Target, a MerR-like helix-turn-helix DNA-binding domain protein: MQSRYTQVADAELLTVGQAAAELGVHGDTIRRWAKAGKIFEIRTPTGHRRFRAPDIAAIKNGDCSDPPGSE
Starting design, an antibody Fv, heavy chain (HC) then light chain (LC): VH: QVQLQESGGDLVKPGGSLRLSCAASGFTSTYSVMNWVRQAPGKGLEWLSSINDGGSYINYADSVKGRFTISRDNAKNSLYLQMNSLRAEDTAVYYCARIEIYSDVAAGFRYWGQGTLVTVSS VL: QSALTQPPSASGSPGQSVTISCTGTSSDIGYDDDVSWYQQHPGKAPKLMIYEDSHRPSGVPDRFSGSKSGNTASLTVSGLQAEDEADYFCSSTDANLRTVFGGGTKLTVL

Predicted starting complex, target first:
């Protein structure tokens, strides 16, 4: 499995808290969705979680159907 | 068992130089961020520098930028801190600490060495 | 970089609960969900007790809990035991991915 921690995003990156606020959910929900592969998670060079703003916007606007195993 | 072990702490005069090492053993993950953190006697923890496994990310605290250089040798599983232009306020125990980037602990300093003492005195 | 503010000391009797605060700014504690807490006994290296504001690594008892509101994080130690007597440090990462530690709190078990 290839490392993603050095990948440079081509869009604005959101923290867990920012992504959670955009979707109206708790930060633990964002973490759980990322672990399940339902949201693309980027790790900073220090291991912090980040999310691309367009990916979050797509979920907010209903462009992504309810993924299997989503809670 | 996993272990981090610092070495190279010594007594040096102000203006001097010293190189610290940290040997890592037993770790199976290839994706880590290595850190130097120091603690002056009776004081708190101060983060100094970080380096990722490829060396493409390096960062320094303002207090040491330009005087200290972090590096790593992945073939030897070793981390280094070259300290130049040492000052009395650099007197501290120096720890190496490891983040496992893709762990559930995320950016937490999960693993620490036991530290090595650097004393800068006339 | 700026230090996070912790009370220099805290105390409680065996079996009681103690809460240690850690106050920063919107550019560190308030920026991300990444507060960590470290326990340090005299002469020993720090040990990670809490990560990502409120989660415990494997092996840390559930009587240690973390929370955060705004720019203030809290570590609560319930059911105090003698071995909990130690220094406690909070940490966060700022928007530039630099780590910032609190000044530390010496917890005494009476």
């Amino acid at each position: 499995m290839q490392s993603r921690y050095t990948q440079v995003a081509d869009a604005e990156l959101l923290t867990v808290g920012q992504a959670a606020a955009e979707l109206g959910v708790h930060g633990d929900t964002i973490r759980r969705w990322a672990k399940a592969g339902k949201i693309f998670e980027i790790r900073t060079p220090t291991g912090h979680r980040r999310f691309r703003a367009p990916d979050i916007a797509a979920i907010k606007n209903g462009d992504c159907s309810d993924p299997p195993g989503s809670e | 068992q996993v272990q981090l072990q610092e070495s190279g702490g010594d007594l040096v005069k102000p203006g001097g130089s010293l190189r610290l090492s940290c040997a890592a053993s037993g770790f199976t993950s290839t994706y880590s961020v290595m850190n130097w953190v120091r603690q002056a006697p009776g004081k708190g923890l101060e983060w100094l520098s970080s380096i990722n496994d490829g060396g493409s990310y390096i960062n320094y605290a303002d207090s040491v930028k330009g005087r200290f250089t972090i590096s790593r040798d992945n073939a030897k599983n070793s981390l280094y801190l070259q300290m130049n232009s040492l000052r009395a306020e650099d007197t501290a125990v120096y720890y190496c600490a490891r983040i496992e980037i893709y762990s559930d602990v995320a950016a937490g300093f999960r693993y620490w060495g036991q530290g090595t003492l650097v004393t800068v005195s006339s | 970089q700026s230090a996070l503010t912790q009370p220099p000391s805290a105390s409680g009797s065996p079996g009681q609960s103690v809460t240690i605060s850690c106050t920063g700014t919107s550019s560190d504690i308030g920026y991300d969900d990444d507060v960590s807490w470290y326990q340090q006994h005299p002469g020993k290296a720090p040990k990670l007790m809490i990560y990502e504001d409120s989660h415990r690594p494997s092996g840390v008892p559930d009587r240690f809990s973390g929370s955060k509101s705004g720019n203030t994080a809290s570590l609560t130690v319930s059911g105090l035991q003698a071995e909990d007597e130690a220094d406690y440090f909070c940490s966060s990462t700022d928007a530039n991915l630099r780590t910032v530690f609190g000044g530390g709190t010496k917890l005494t078990v009476l």

Proteins of the MerR family are transcription regulators that bind DNA. The site holds a strand stretch around Arg43, Thr44 and Gly47 to Arg50, the Pro45-Thr46 turn within it, and nearby helix residues that include Arg31 and Lys35. Much of it is positively charged. Residues are numbered sequentially along each chain, not by an antibody scheme.

In the starting model, HC covers the turn and one side of the strands. HC Val33 and HC Tyr57 lie against target Thr46, and HC Tyr57 also meets Pro45. In the third heavy-chain loop, the backbones of HC Ile101 and HC Ser103 hydrogen-bond to target Arg43, HC Tyr102 rests on Arg4 and Arg43, and HC Asp104 forms a salt bridge with Lys35. LC brings acidic side chains: LC Asp32 pairs with target Arg50, and LC Glu52 with Arg31 and Arg49. LC Asp34 and LC Thr93 hydrogen-bond to His48.

Structures and rankings here are both computed, so every effect on binding is a prediction and not a measurement. Each trial alters the template, which is the best-ranked design so far.

## Trial 1: LC leucine 97 to glutamine

The change is LC leucine 97 to glutamine, in the third light-chain loop. It ranks worse than the starting design, which remains the template. Leucine only grazes the target, near Thr44 to Thr46, His48 and Arg50. Glutamine gains hydrogen bonds to Thr46 and His48, yet the ranking still falls. A likely reason is that this spot favors a greasy side chain over a polar one, whose bonds must be paid for by giving up water.

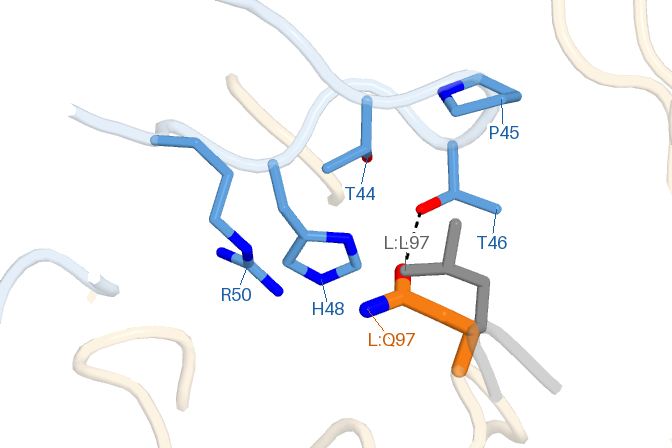
LC leucine 97 (gray) and its replacement glutamine (orange), with target residues Thr44, Pro45, Thr46, His48 and Arg50 in blue. These views use one predicted model apiece and draw its polar contacts as dashes; the text counts only contacts that most of the models share.

## Trial 2: HC serine 103 to glycine

Here HC serine 103, in the middle of the third heavy-chain loop, becomes glycine. The change is predicted to be strongly harmful, and the template stays as it was. The serine's backbone hydrogen-bonds to target Arg43; with glycine, the model finds no placement it can trust, so there are no new contacts to compare. Glycine is the most flexible residue, and the loop may hold its binding shape less well with it.

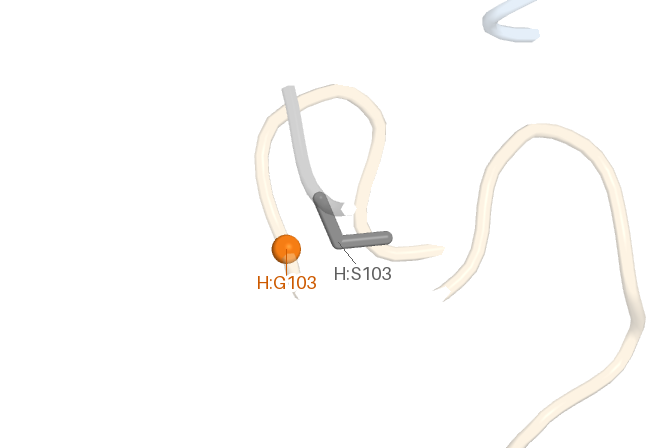
HC serine 103 to glycine, with the variant laid onto the earlier design's pose and no target residue close enough to be drawn.

## Trial 3: LC aspartate 32 to serine

LC aspartate 32, in the first light-chain loop, is replaced by serine. The modelled interface deteriorates, and the change is not kept. Aspartate rests on target Thr15 and forms a salt bridge with Arg50, whereas serine makes no lasting contact. LC Leu97 picks up contacts with Thr46 and His48, but these do not rescue the ranking. The lost negative charge opposite an arginine is the probable cause.

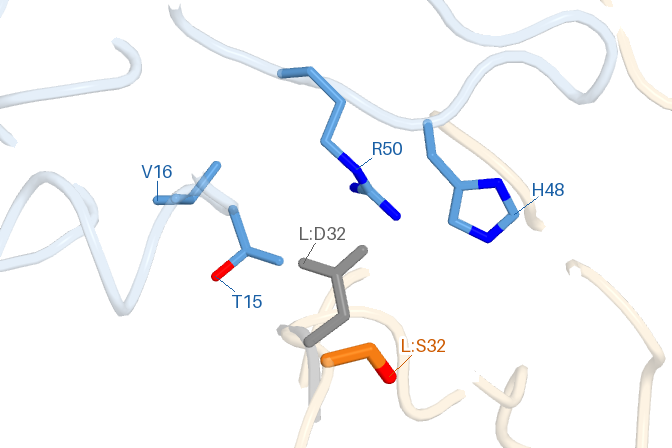
LC aspartate 32 to serine, with target residues Thr15, Val16, His48 and Arg50.

## Trial 4: HC glycine 108 to alanine

The change is HC glycine 108 to alanine, near the end of the third heavy-chain loop. It ranks better than the template and is carried forward. Neither the glycine nor the alanine makes a lasting contact with the target, so the contacts do not explain the gain. Alanine is less flexible than glycine, and a steadier loop is one possible reason.

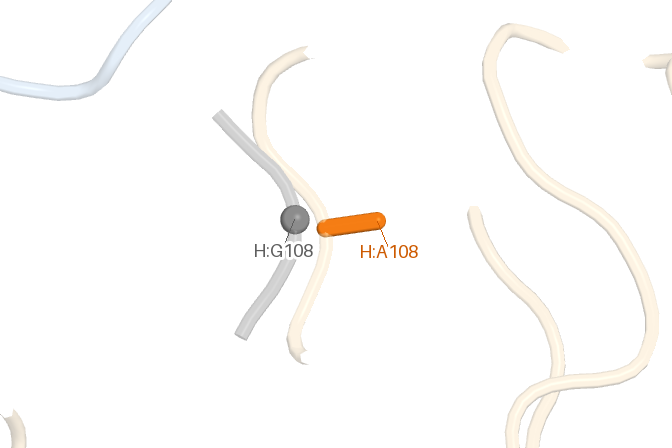
HC glycine 108 to alanine, with no target residue close enough to be drawn.

## Trial 5: HC valine 33 to alanine with HC alanine 107 to glycine

Two changes come together: HC valine 33 to alanine in the first heavy-chain loop, and HC alanine 107 to glycine in the third. The pair is predicted to be beneficial, and both join the template. Valine's contact with target Thr46 and alanine 107's contact with His48 both shrink to light touches. Around them, HC Ile99 now reaches Thr46, HC Ile101 meets Gly47, and LC Leu97 settles against Thr44. HC Tyr57 lets go of Thr46, and HC Asp104 no longer lies against Lys35. Trimming two side chains may let neighboring ones sit closer, but the trial cannot say which change matters.

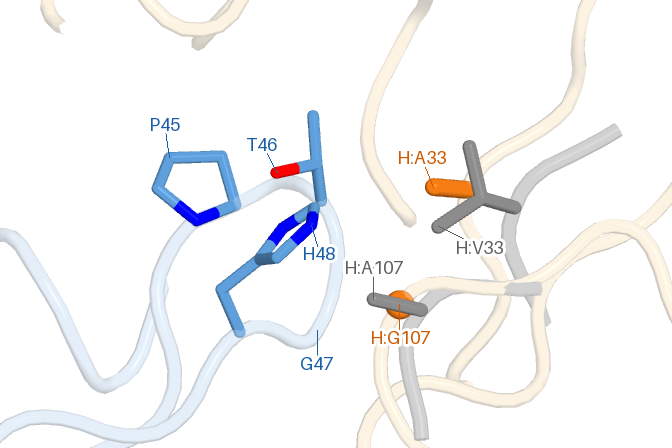
HC valine 33 to alanine and HC alanine 107 to glycine, with target residues Pro45, Thr46, Gly47 and His48.

## Trial 6: HC serine 56 to glutamine

HC serine 56, in the second heavy-chain loop, becomes glutamine. The change is predicted to be neutral, and the template stands. Serine just brushes target residues Met1, Gln2 and Ser3, and glutamine has no lasting contact at all. LC Leu97 gains contact with Pro45. With so little resting on this position, a small effect is unsurprising.

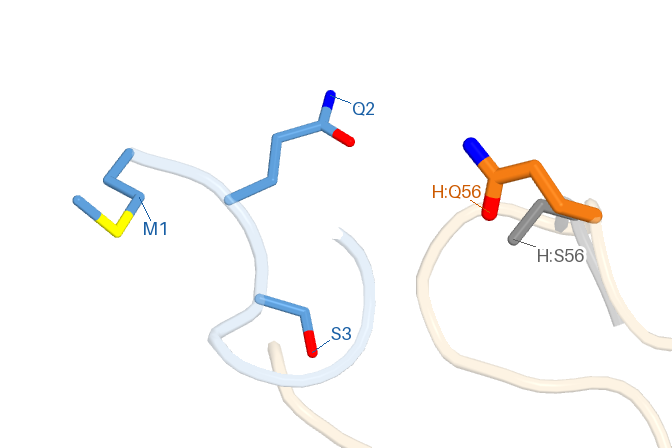
HC serine 56 to glutamine, with target residues Met1, Gln2 and Ser3.

## Trial 7: HC isoleucine 99 to tyrosine

At the start of the third heavy-chain loop, HC isoleucine 99 is changed to tyrosine. The predicted effect is strongly negative, and isoleucine stays in the template. Both side chains rest on target Thr46, so the direct contact survives, but HC Ala106 loses its hold on Arg49. Tyrosine is larger and carries a polar hydroxyl, and a space that suits isoleucine may not accommodate it.

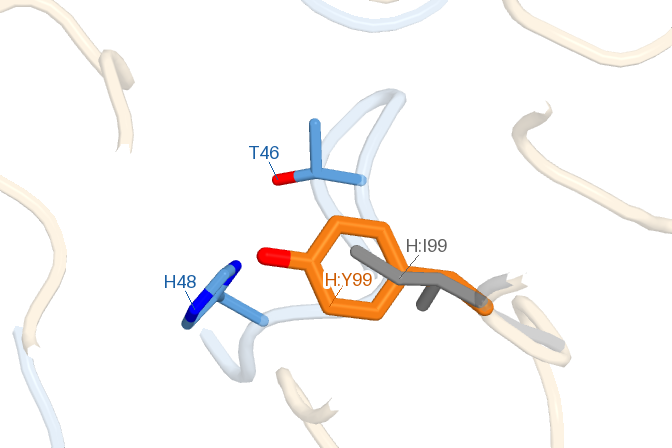
HC isoleucine 99 to tyrosine, with target residues Thr46 and His48.

## Trial 8: HC serine 103 to tyrosine with LC leucine 97 to asparagine

This trial joins HC serine 103 to tyrosine and LC leucine 97 to asparagine. Together they rank far worse, and neither is carried forward. The backbone hydrogen bond from HC position 103 to target Arg43 is still there with tyrosine, so its loss cannot be the explanation. Asparagine gives up leucine's contact with Thr44 for glancing touches, while the backbone of LC Tyr31 gains a hydrogen bond to Thr15. A bulky residue at one position and a polar one at the other could each do harm, and the trial does not separate them.

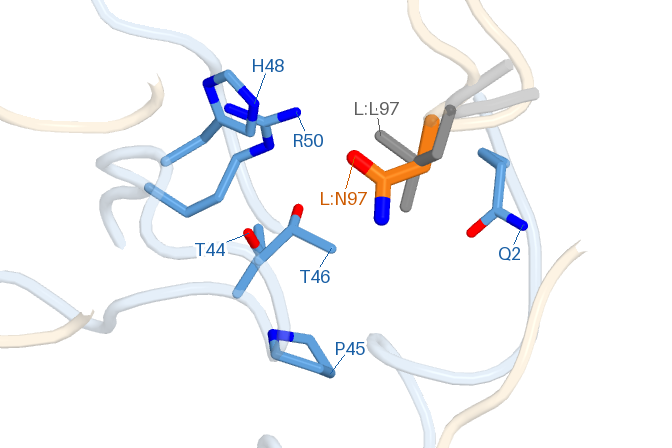
LC leucine 97 to asparagine, with target residues Gln2, Thr44, Pro45, Thr46, His48 and Arg50.

## Trial 9: HC isoleucine 101 to leucine with HC tyrosine 102 to valine

Two neighbors in the third heavy-chain loop change at once: HC isoleucine 101 to leucine, and HC tyrosine 102 to valine. The modelled interface deteriorates badly, and the template is unchanged. Position 101 loses its backbone hydrogen bond to target Arg43 and its contact with Gly47, touching Thr46 instead. Tyrosine 102 lies across Arg4 and Arg43, but valine makes no lasting contact. Farther off, HC Asp104 loses its backbone hydrogen bond to Arg49, LC Tyr31 leaves Thr15, and LC Asp32 loses its salt bridge with Arg50. New salt bridges from LC Asp34 and LC Asp53 to Arg31, and a backbone hydrogen bond from HC Gly107 to His48, do not make up for this. Losing the broad aromatic ring beside two arginines probably contributes, though the changes cannot be told apart.

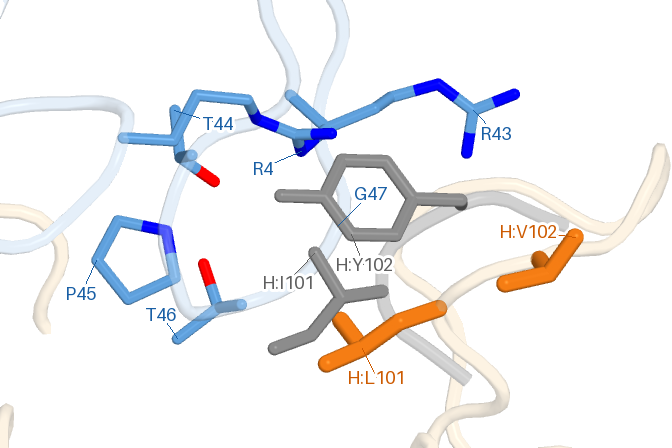
HC isoleucine 101 to leucine and HC tyrosine 102 to valine, with target residues Arg4, Arg43, Thr44, Pro45, Thr46 and Gly47.

## Trial 10: HC tyrosine 57 to phenylalanine

HC tyrosine 57, in the second heavy-chain loop, becomes phenylalanine, which removes only a hydroxyl. The change is predicted to be harmless but no improvement, so tyrosine remains. The ring still rests on target Pro45 and now touches Ser3 too, while LC Leu97 also reaches Pro45. The aromatic ring seems to do the work here, with the hydroxyl adding little.

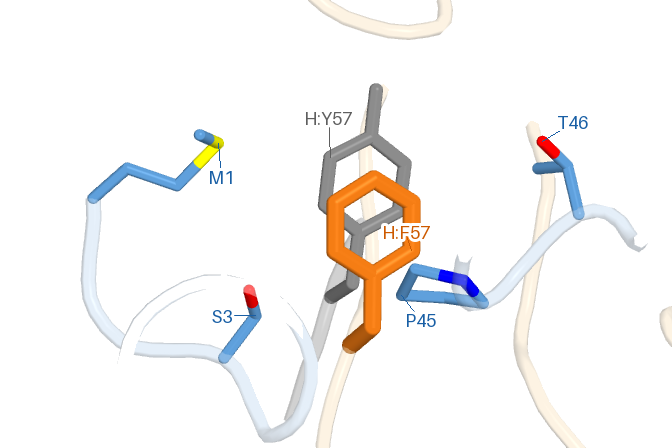
HC tyrosine 57 to phenylalanine, with target residues Met1, Ser3, Pro45 and Thr46.

## Trial 11: LC glutamate 52 to threonine

LC glutamate 52, in the second light-chain loop, is changed to threonine. The variant ranks worse, and glutamate is kept. Glutamate forms salt bridges with target Arg31 and Arg49; threonine still lies against Arg31 but has no charge to offer. HC Asp104 gains a salt bridge with Arg49 while losing its backbone hydrogen bond there, and HC Ala106 moves from Arg49 to Gly47. HC Gly107 gains a backbone hydrogen bond to Thr46, and HC Ile99 loses its contact with that residue. The missing negative charge is the simplest explanation.

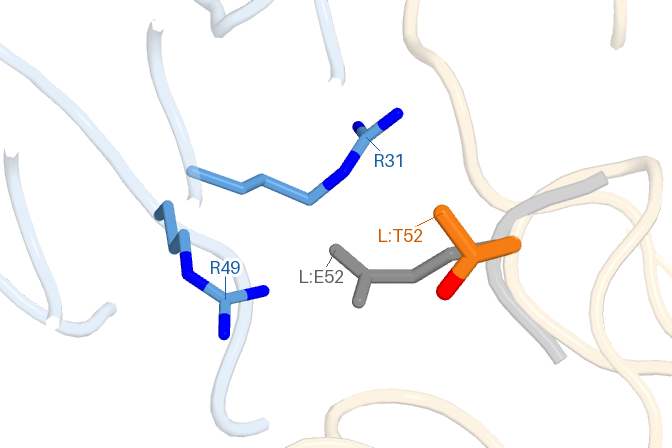
LC glutamate 52 to threonine, with target residues Arg31 and Arg49.

## Trial 12: HC asparagine 52 to aspartate

The change is HC asparagine 52 to aspartate, in the second heavy-chain loop. Its predicted effect is neutral, and the template does not move. Both side chains sit against target Pro45, and no other contact shifts. The two are nearly the same size, and the added negative charge finds no salt bridge in the model.

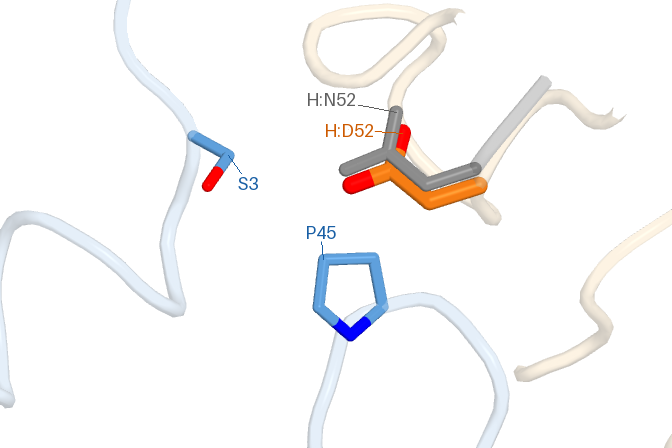
HC asparagine 52 to aspartate, with target residues Ser3 and Pro45.

## Trial 13: LC glutamate 52 to tryptophan

LC glutamate 52 changes again, this time to tryptophan. The change is predicted to be severely deleterious, and glutamate stays. Tryptophan leans on target Arg31 but cannot form the salt bridges with Arg31 and Arg49. The backbone hydrogen bonds from HC Ser103 to Arg43 and from HC Asp104 to Arg49 disappear as well, and HC Ala106 trades Arg49 for Gly47. HC Gly107 gains a backbone hydrogen bond to Thr46, and LC Leu97 touches target Tyr5. As with threonine, the charge is gone, and the much larger side chain may add to the disturbance.

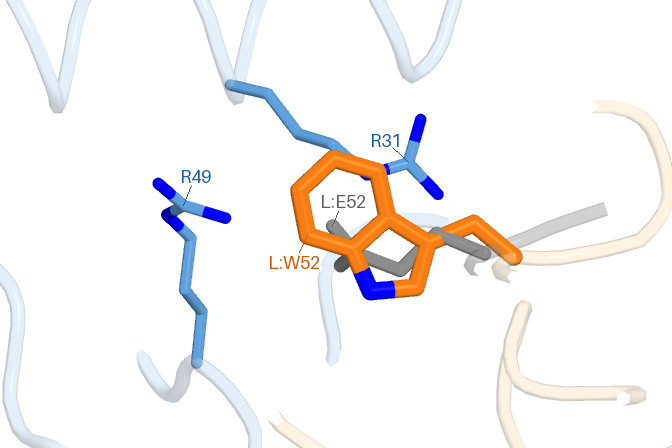
LC glutamate 52 to tryptophan, with target residues Arg31 and Arg49.

## Trial 14: HC serine 103 to threonine with HC alanine 106 to histidine

HC serine 103 becomes threonine while HC alanine 106 becomes histidine, both in the third heavy-chain loop. The pair ranks far worse, so neither enters the template. Histidine looks productive by itself, resting on target Arg43 and Arg49 and hydrogen-bonding to Arg49. Threonine, however, only skims Arg43, without serine's backbone hydrogen bond. HC Ile99 loses Thr46, HC Asp104 its backbone hydrogen bond to Arg49, and LC Thr93 its hydrogen bond to His48. LC Asp33 gains a salt bridge with Arg31, and LC Leu97 meets Pro45. Added bulk may upset the loop, but the blame cannot be divided between the two changes.

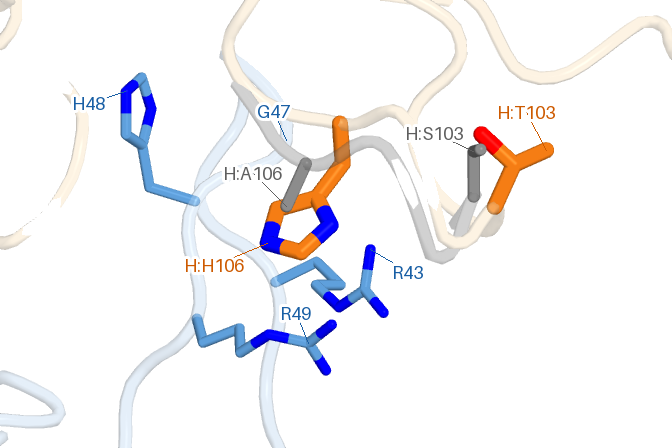
HC alanine 106 to histidine and HC serine 103 to threonine, with target residues Arg43, Gly47, His48 and Arg49.

## Trial 15: HC asparagine 52 to arginine

HC asparagine 52 is now changed to arginine. The predicted effect is negative, and asparagine is retained. Arginine still lies against target Pro45. HC Ile101 gains Thr46, LC Glu52 lies against Arg49, and LC Leu97 reaches Pro45, but LC Thr93 loses its hydrogen bond to His48. A positive charge facing an arginine-rich surface is a plausible reason, and it fits with aspartate being tolerated here.

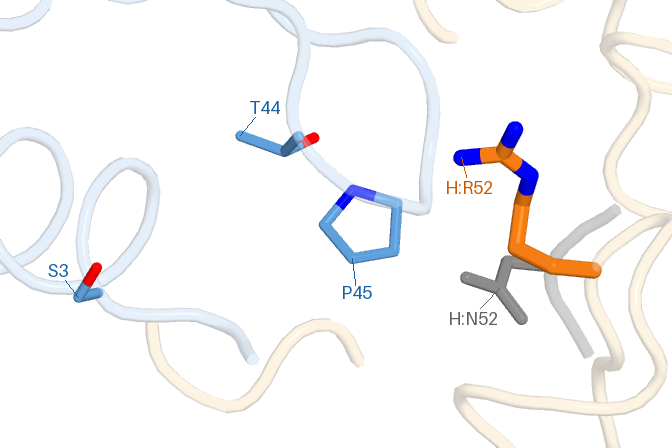
HC asparagine 52 to arginine, with target residues Ser3, Thr44 and Pro45.

## Trial 16: HC alanine 106 to glutamate

HC alanine 106 is replaced by glutamate. The change is predicted to be very harmful, and alanine stays. Alanine sits against target Arg49, where a negative charge might seem welcome, but the model offers no dependable placement for the variant. Glutamate is much larger than alanine, and lack of room could outweigh any benefit from its charge.

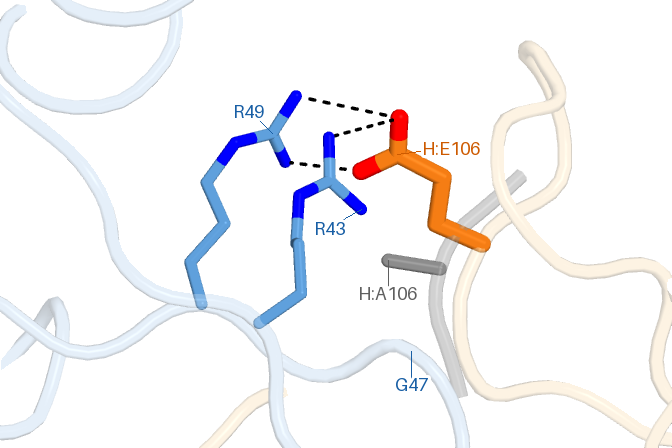
HC alanine 106 to glutamate, with target residues Arg43, Gly47 and Arg49.

## Trial 17: HC alanine 33 to histidine

The change is HC alanine 33 to histidine, at a position already altered in the template. The variant ranks far worse, and alanine is kept. Alanine only brushes target Pro45 and Thr46, while histidine rests firmly on Thr46. LC Leu97 also gains Thr46, but HC Ile99 loses it. The larger side chain probably crowds its neighbor, so more direct contact brings no predicted gain.

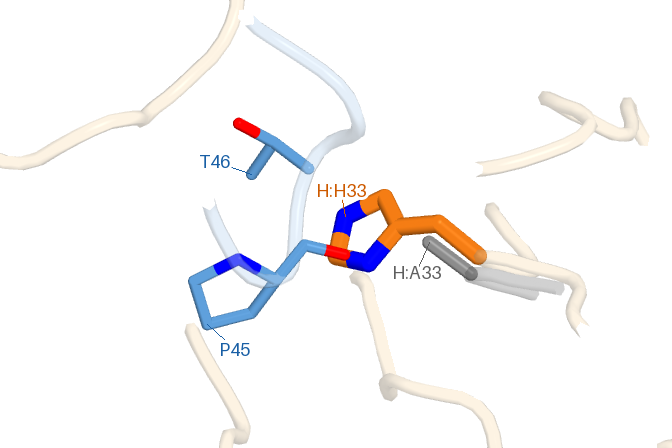
HC alanine 33 to histidine, with target residues Pro45 and Thr46.

## The final design

The best design is the template from trial 5: the starting antibody with HC valine 33 to alanine, HC alanine 107 to glycine and HC glycine 108 to alanine. It ranks far better than the start, and its modelled interface is confident, though real binding remains unknown.

Final design, HC then LC: VH: QVQLQESGGDLVKPGGSLRLSCAASGFTSTYSAMNWVRQAPGKGLEWLSSINDGGSYINYADSVKGRFTISRDNAKNSLYLQMNSLRAEDTAVYYCARIEIYSDVAGAFRYWGQGTLVTVSS VL: QSALTQPPSASGSPGQSVTISCTGTSSDIGYDDDVSWYQQHPGKAPKLMIYEDSHRPSGVPDRFSGSKSGNTASLTVSGLQAEDEADYFCSSTDANLRTVFGGGTKLTVL

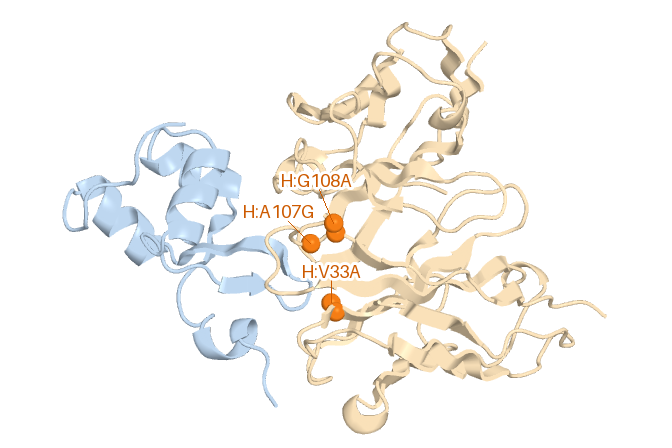
The whole final complex, with the target in pale blue, the binder in pale orange, and the side chains that differ from the start as orange spheres.

## What this target wants from a binder

The predictions favor negative charge on LC, facing the target's arginines. LC Asp32 pairs with Arg50 and LC Glu52 with Arg31 and Arg49, and every uncharged replacement tried at these positions ranks worse. LC Asp34 and LC Thr93 bond to His48, and LC His55 to Asp28, but none of these is tested by a change.

The third heavy-chain loop carries much of the rest, and it appears to want small or well-fitted residues. Serine is favored at HC 103, although only glycine is tested there alone. Alanine is favored at HC 106, where glutamate fails alone and histidine fails alongside another change. Isoleucine suits HC 99 better than tyrosine. HC Ile101 and HC Tyr102 are worth keeping, but they are tested only as a pair. Alanine at HC 108 helps by itself, for reasons the contacts do not show.

Near the Pro45-Thr46 turn, HC 33 favors alanine over histidine; its exchange from valine helps only in company with glycine at HC 107. Leucine is the safer choice at LC 97, since glutamine ranks worse alone and asparagine does so within a pair. The second heavy-chain loop is more forgiving: HC 57 accepts either aromatic ring tried, HC 56 accepts serine or glutamine, and HC 52 accepts asparagine or aspartate but not arginine.

What to avoid, on these predictions, is removing acidic side chains that face arginines, adding positive charge at HC 52, and forcing bulk into the tight center of the heavy-chain surface. A new contact is not enough by itself: several variants gain one and still rank worse, often as neighboring contacts slip away.